The target was a bacterial GatB/YqeY domain-containing protein: MSLQSKINQDIIEALKAKDEEKLSTLRLLSAAMKNLAIEKGLEKDAELEDADAAKVVKSQIKQLKDAMADFEKAGRDDLASQNKKEIGFLSEYLPEEMGEDELRKIVKQKINEFGEPTAQDFGKVMGAVMKEVGDRADGAMVKRLVQELLAS

The starting design was a 68-residue minibinder: GPGDAPEDIYRLAVREWGLRRRYALKQDRLDEMLRNGPPPEPERDYAAKLLRRIERVQRELDRLRRRQ

Here is the predicted structure of the unmutated complex.
Amino acid sequence: MSLQSKINQDIIEALKAKDEEKLSTLRLLSAAMKNLAIEKGLEKDAELEDADAAKVVKSQIKQLKDAMADFEKAGRDDLASQNKKEIGFLSEYLPEEMGEDELRKIVKQKINEFGEPTAQDFGKVMGAVMKEVGDRADGAMVKRLVQELLAS
Amino acid sequence: GPGDAPEDIYRLAVREWGLRRRYALKQDRLDEMLRNGPPPEPERDYAAKLLRRIERVQRELDRLRRRQ
Repeated sequence: MSLQSKINQDIIEALKAKDEEKLSTLRLLSAAMKNLAIEKGLEKDAELEDADAAKVVKSQIKQLKDAMADFEKAGRDDLASQNKKEIGFLSEYLPEEMGEDELRKIVKQKINEFGEPTAQDFGKVMGAVMKEVGDRADGAMVKRLVQELLAS
Repeated sequence: GPGDAPEDIYRLAVREWGLRRRYALKQDRLDEMLRNGPPPEPERDYAAKLLRRIERVQRELDRLRRRQ
């Protein structure tokens, strides 16, 4: 079953369960997937490949996280909490993210493989880490840890 | 220059949130109408219009956040 088909099935189940928050979240995801399909020139009923569907899920999560941070800075914890719930629904469609402790070990290992890299080597170290972890790690967390460990 | 950039980002984030909620409500209405036949074209056009507005606000947010 493709990722897009699973999402569409979950929309039906959310409607039957009257789960309005999940339904709203998944409908916006579905709309974004349809827009990407149009942008790519796919036929009306063609499904996105799983890699493209996952990119849309990740983009939606990034948008929600950015807005959540803005809401928290403004003291709007009510809106931030709603975004957190939506992120939870969408995260189920992606592989479980690697925790910070595990990611730190990988970043240290890659740094050691480069010898004694400096901040000027950020791009090389970042590229090597991203090649190993792929979509299992939060890109912002990878960037932060690489910057932190290169500065030490 | 113009107002505080963090305040501009916050205002647009609230606008995006509101547009997303309006889109969700519109989709609920379209689903109710679908049970009685295909929804009228103007109703579908309004939902598409909301989605394009969401996308425009998101692009502006991305632009402002990169400048911070």

The site was mostly helical. The binder's first helix lay against the target's F71, L28 and R27, with binder R20 forming a salt bridge to target E86. Its second helix ran past target A31, N35 and Q63 to the acidic D66 and D70. All structures and binding outcomes here were computed, and none was measured. Each variant was built from, and compared with, the best design so far, called the reference.

Replacing L with H at position 51, in the second helix, was predicted to strengthen binding. Histidine kept leucine's contact with target A31 and added a hydrogen bond to N35, so a polar ring seemed to suit this partly polar spot. Elsewhere, binder Y23 gained contact with target R27, while binder A24 loosened from target S24. This variant became the reference.

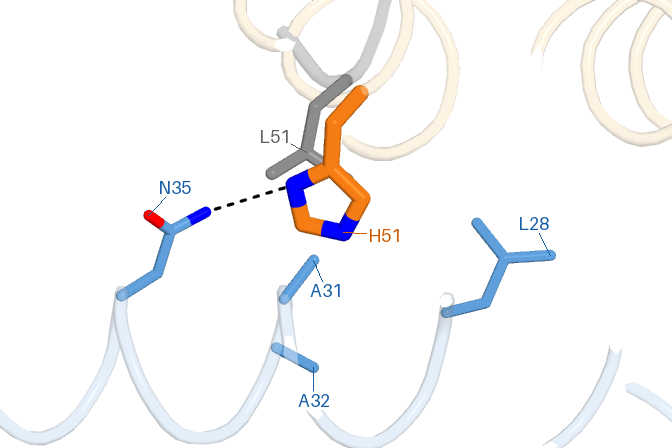
L to H at position 51 is shown near target A31 and N35, with the old side chain gray, the new one orange and target residues blue. Dashes in these pictures mark polar contacts in a single prediction; some don't hold up in repeat predictions, and the text doesn't count them.

A variant combining H to D at position 51, E to D at position 55 and Q to E at position 58 ranked far lower, and could not be placed reliably on the target. H51 and E55 had hydrogen-bonded to target N35, and Q58 had rested against Q63. Shorter side chains may have fallen short of N35, and extra negative charge may have been unwelcome near target D66.

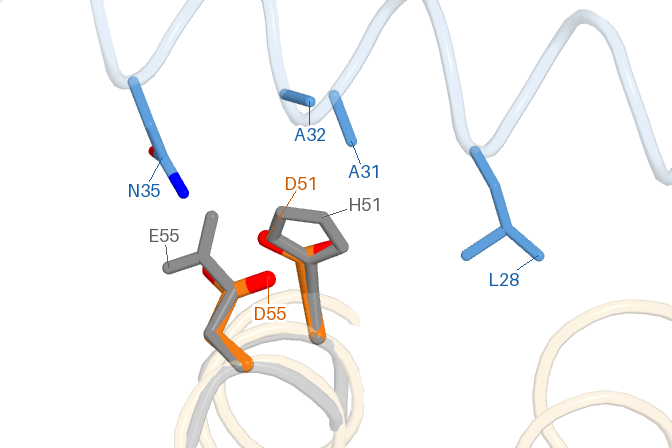
H to D at position 51 and E to D at position 55 are overlaid on the earlier pose, near target A31 and N35.

On its own, R to A at position 65 was predicted to weaken binding greatly, leaving the binding mode uncertain. The arginine had formed salt bridges with target D66 and D70, which a methyl group cannot do.

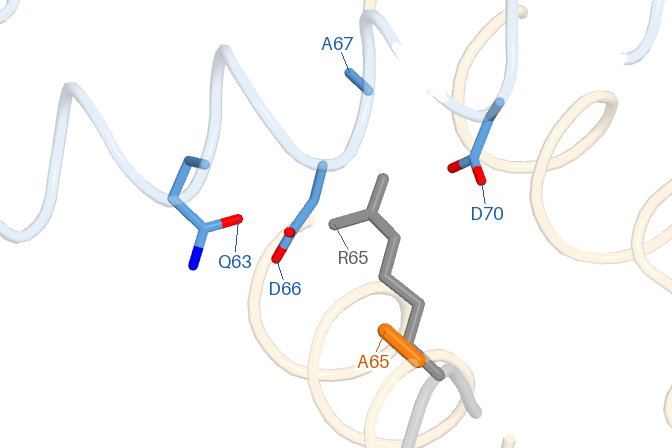
R to A at position 65 is overlaid on the earlier pose, near target D66 and D70.

With A to E at position 13, Q to R at position 58 and R to L at position 65, the design ranked much lower and had no dependable pose. Leucine could not pair with the target's aspartates, and glutamate put a charge where A13 had touched target F71. Any benefit from the arginine beside target Q63 did not make up the loss.

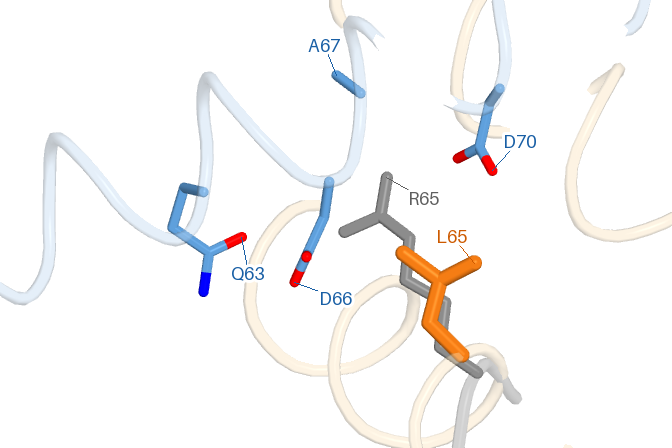
R to L at position 65 is overlaid on the earlier pose, near target D66 and D70.

R to K at position 65 also sharply weakened predicted binding, and no trustworthy arrangement emerged. Lysine kept the positive charge, so arginine's reach and broad, hydrogen-bonding guanidinium group probably mattered for spanning target D66 and D70.

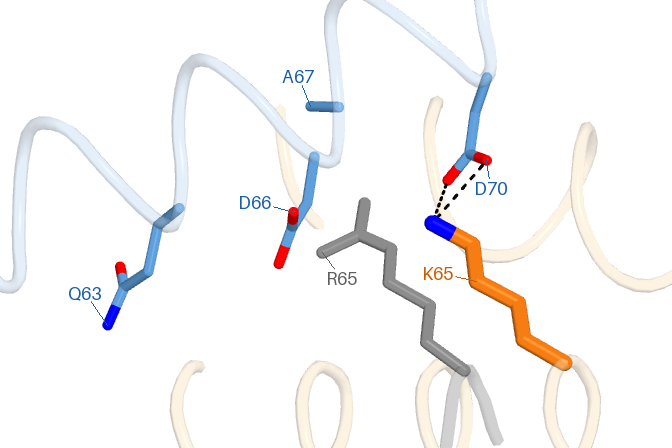
R to K at position 65 is shown near target D66 and D70.

The combination of I to V at position 9, R to K at position 20 and Q to M at position 58 ranked far below the reference, with its placement unresolved. I9 had touched target D70, R20 had lain on L28 while pairing with E86, and Q58 had met Q63. Each replacement was fairly mild, and their effects could not be separated.

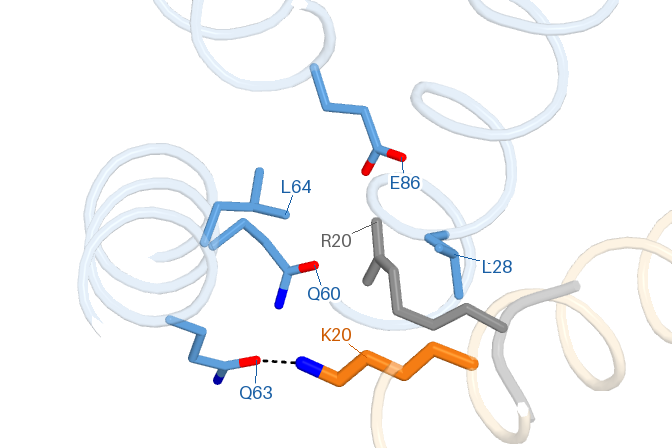
R to K at position 20 is shown near target L28 and E86.

Together, W to V at position 17, N to D at position 36 and A to D at position 48 were predicted to strengthen binding. In the reference, the tryptophan had contacted target L79 and hydrogen-bonded to Q82. Valine gave those up and sat against F71. Positions 36 and 48 had no lasting target contact before or after. The contacts did not clearly explain the gain, and all three replacements were carried forward.

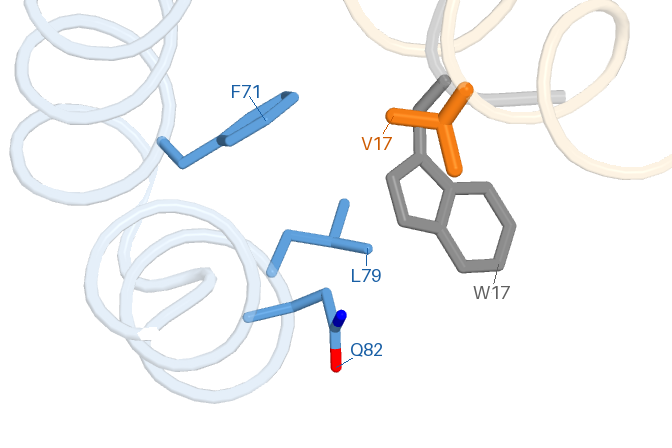
W to V at position 17 is shown near target F71, L79 and Q82.

Pairing R to V at position 20 with H to F at position 51 lowered the ranking. Valine still touched target L28 but lost the salt bridge to E86. Phenylalanine spread across target L28, A31, A32 and N35 without histidine's hydrogen bond, and binder A24 and I54 gained contacts with target S24 and L28, respectively. The added packing apparently did not repay the lost polar interactions.

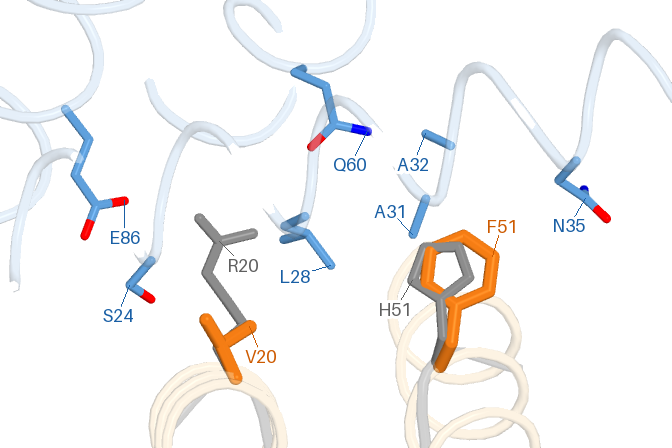
R to V at position 20 and H to F at position 51 are shown near target L28, N35 and E86.

Predicted binding fell steeply with R to L at position 20, H to F at position 51 and E to Y at position 55, and the complex was poorly defined. This set removed the charged partner of target E86 and replaced both side chains that had hydrogen-bonded to N35, plausibly costing too many polar anchors at once.

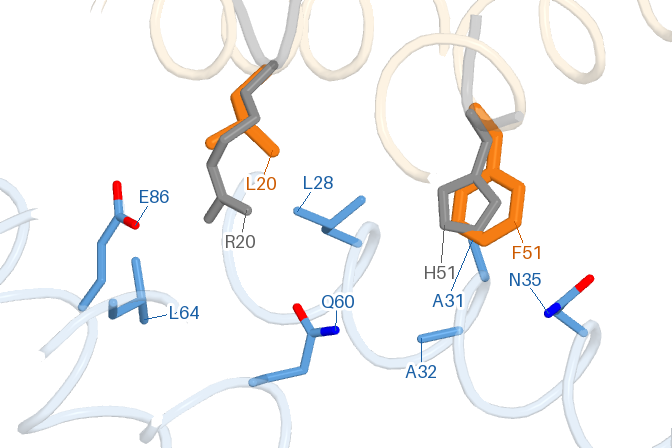
R to L at position 20 and H to F at position 51 are shown near target L28, N35 and E86.

D to Y at position 31, in the first helix, ranked much lower. The aspartate had formed a salt bridge with target R27, whereas tyrosine lay against target L15. Charge pairing seemed to be worth more here than a new hydrophobic contact.

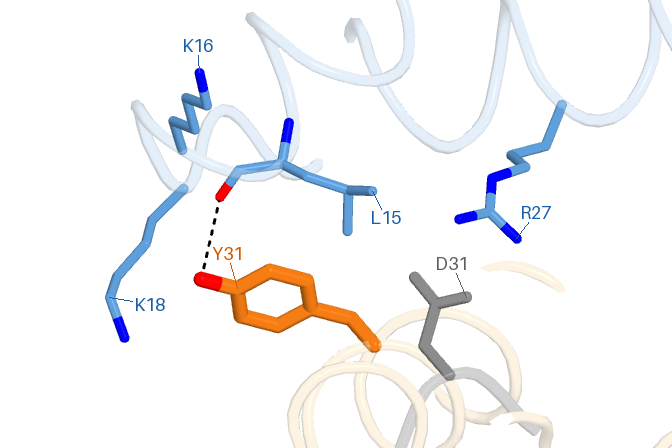
D to Y at position 31 is shown near target L15 and R27.

A variant carrying D to S at position 28, Q to E at position 58 and R to H at position 65 was predicted to bind far more weakly, with no credible docking. Serine removed a charged partner of target R27, and glutamate added charge beside Q63. Histidine, short and mostly neutral, was an unlikely substitute for arginine at target D66 and D70.

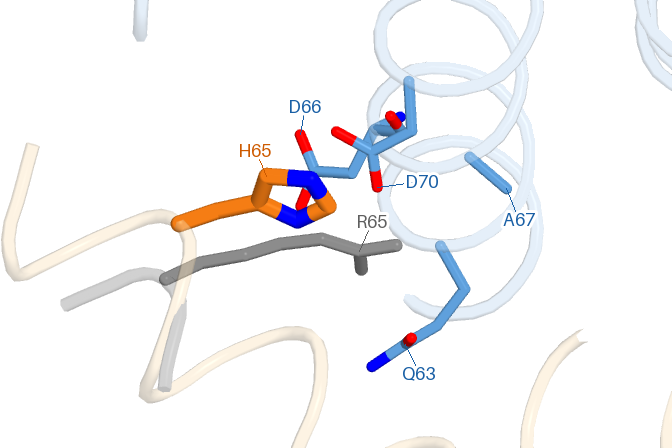
R to H at position 65 is overlaid on the earlier pose, near target D66 and D70.

R to M at position 20, with nothing else changed, ranked far lower and left the pose in doubt. Methionine could in principle cover target L28 but could not pair with E86, which pointed to the importance of arginine's charged tip.

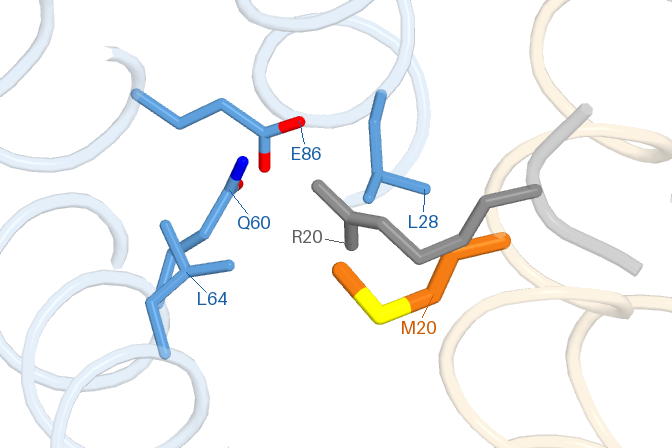
R to M at position 20 is shown near target L28 and E86.

Combining H to F at position 51 with E to V at position 55 left predicted binding essentially unchanged, and the reference stayed. Phenylalanine lay on target A31, A32 and N35, while valine made no persistent contact. Both hydrogen bonds to N35 disappeared, perhaps offset by the wider packing. This suggested that the earlier losses involving F51 owed more to the accompanying replacements.

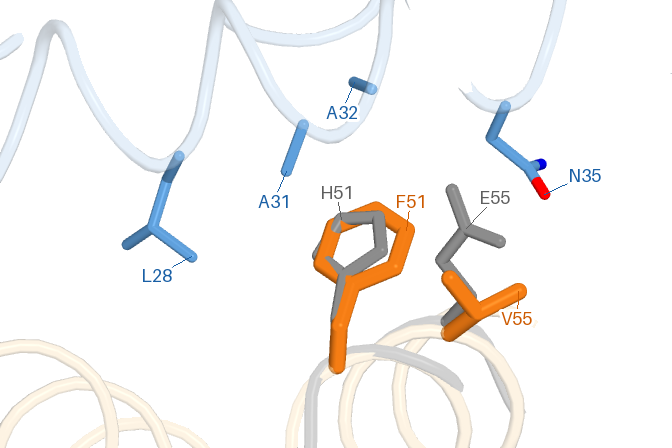
H to F at position 51 and E to V at position 55 are shown near target A31, A32 and N35.

V to I at position 14, R to E at position 20 and D to N at position 28 together ranked far lower, without a convincing pose. V14 had only grazed target F71 and L79. The charge changes were likelier causes, since glutamate would repel target E86 and asparagine could not keep the salt bridge to target R27.

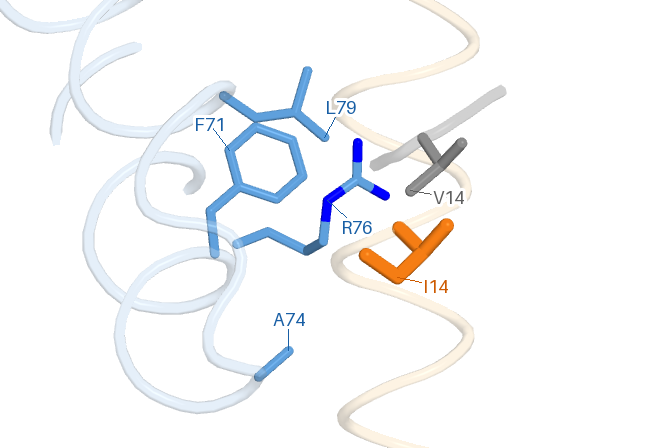
V to I at position 14 is overlaid on the earlier pose, near target F71 and L79.

Stronger binding was predicted for A to Q at position 24 with Q to N at position 58. The alanine had scarcely reached target S24 and R27. Glutamine packed against both and hydrogen-bonded to target R27 and the backbone of target E20, while N58 preserved the contact with Q63. The new contacts made Q24 the likelier contributor, though it was not tested alone. Both replacements entered the reference.

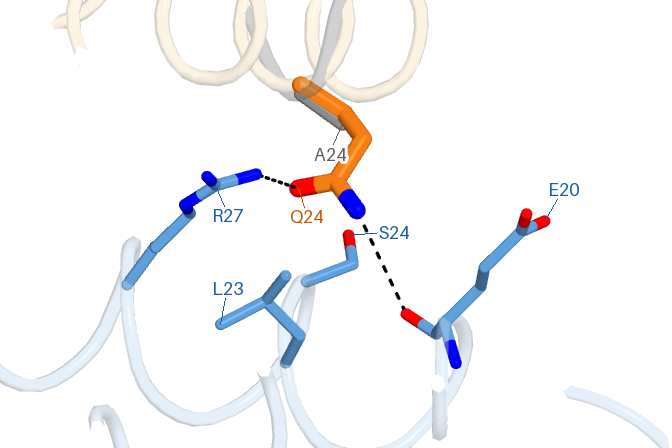
A to Q at position 24 is shown near target E20, S24 and R27.

A to R at position 13 with R to Q at position 65 ranked lower. R13 kept alanine's contact with target F71, reached D66 and A67, and formed a salt bridge with D70. Q65 made only a hydrogen bond to D70, leaving D66 without its salt bridge. Binder Q24 shifted its hydrogen bonding from the target's E20 backbone to S24, and both it and binder Y23 lost packing on target R27. The new arginine may have partly compensated for the old one, since a defined pose survived.

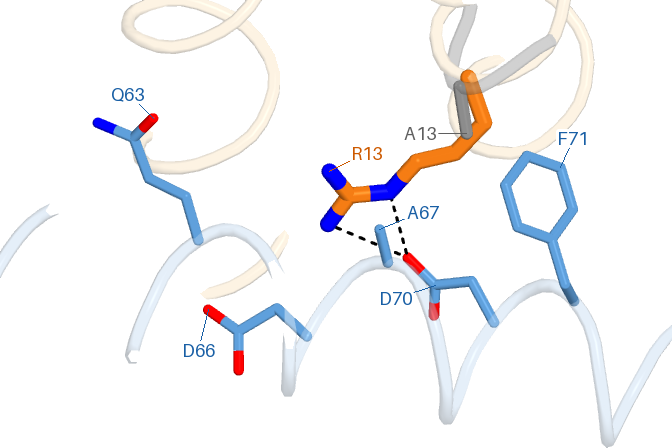
A to R at position 13 is shown near target D66, D70 and F71.

The best design overall carried V17, Q24, D36, D48, H51 and N58. It ranked far above the start, with a confidently predicted interface: GPGDAPEDIYRLAVREVGLRRRYQLKQDRLDEMLRDGPPPEPERDYADKLHRRIERVNRELDRLRRRQ

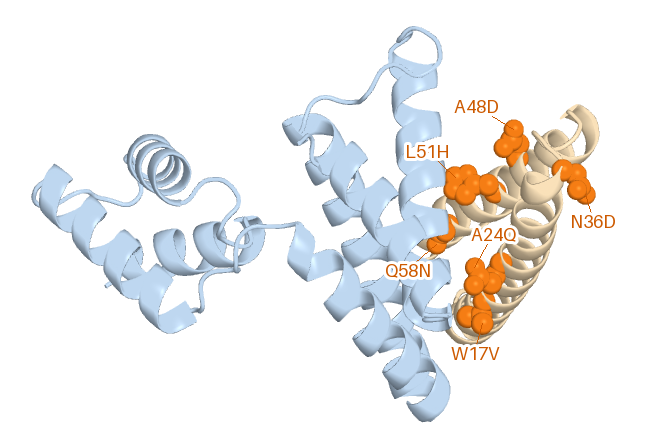
The final complex is shown with the target pale blue, the binder pale orange and side chains differing from the start as orange spheres.

For this target, the predictions favored arginine at binder position 65, facing D66 and D70, and at position 20, lying on L28 and pairing with E86. They also favored acidic side chains at positions 28 and 31 for target R27, with the evidence clearest at 31. Around these anchors, the best design covered target F71 with Y10, A13 and V17, and reached target R27 and the E20 backbone with glutamine at position 24. Target N35 suited histidine at 51 with glutamate at 55, although phenylalanine with valine ranked about equally. The changes to avoid were trading the anchoring salt bridges for hydrophobic contact, substituting lysine at 65, and, less certainly, clustering short or additional acids at positions 51, 55 and 58.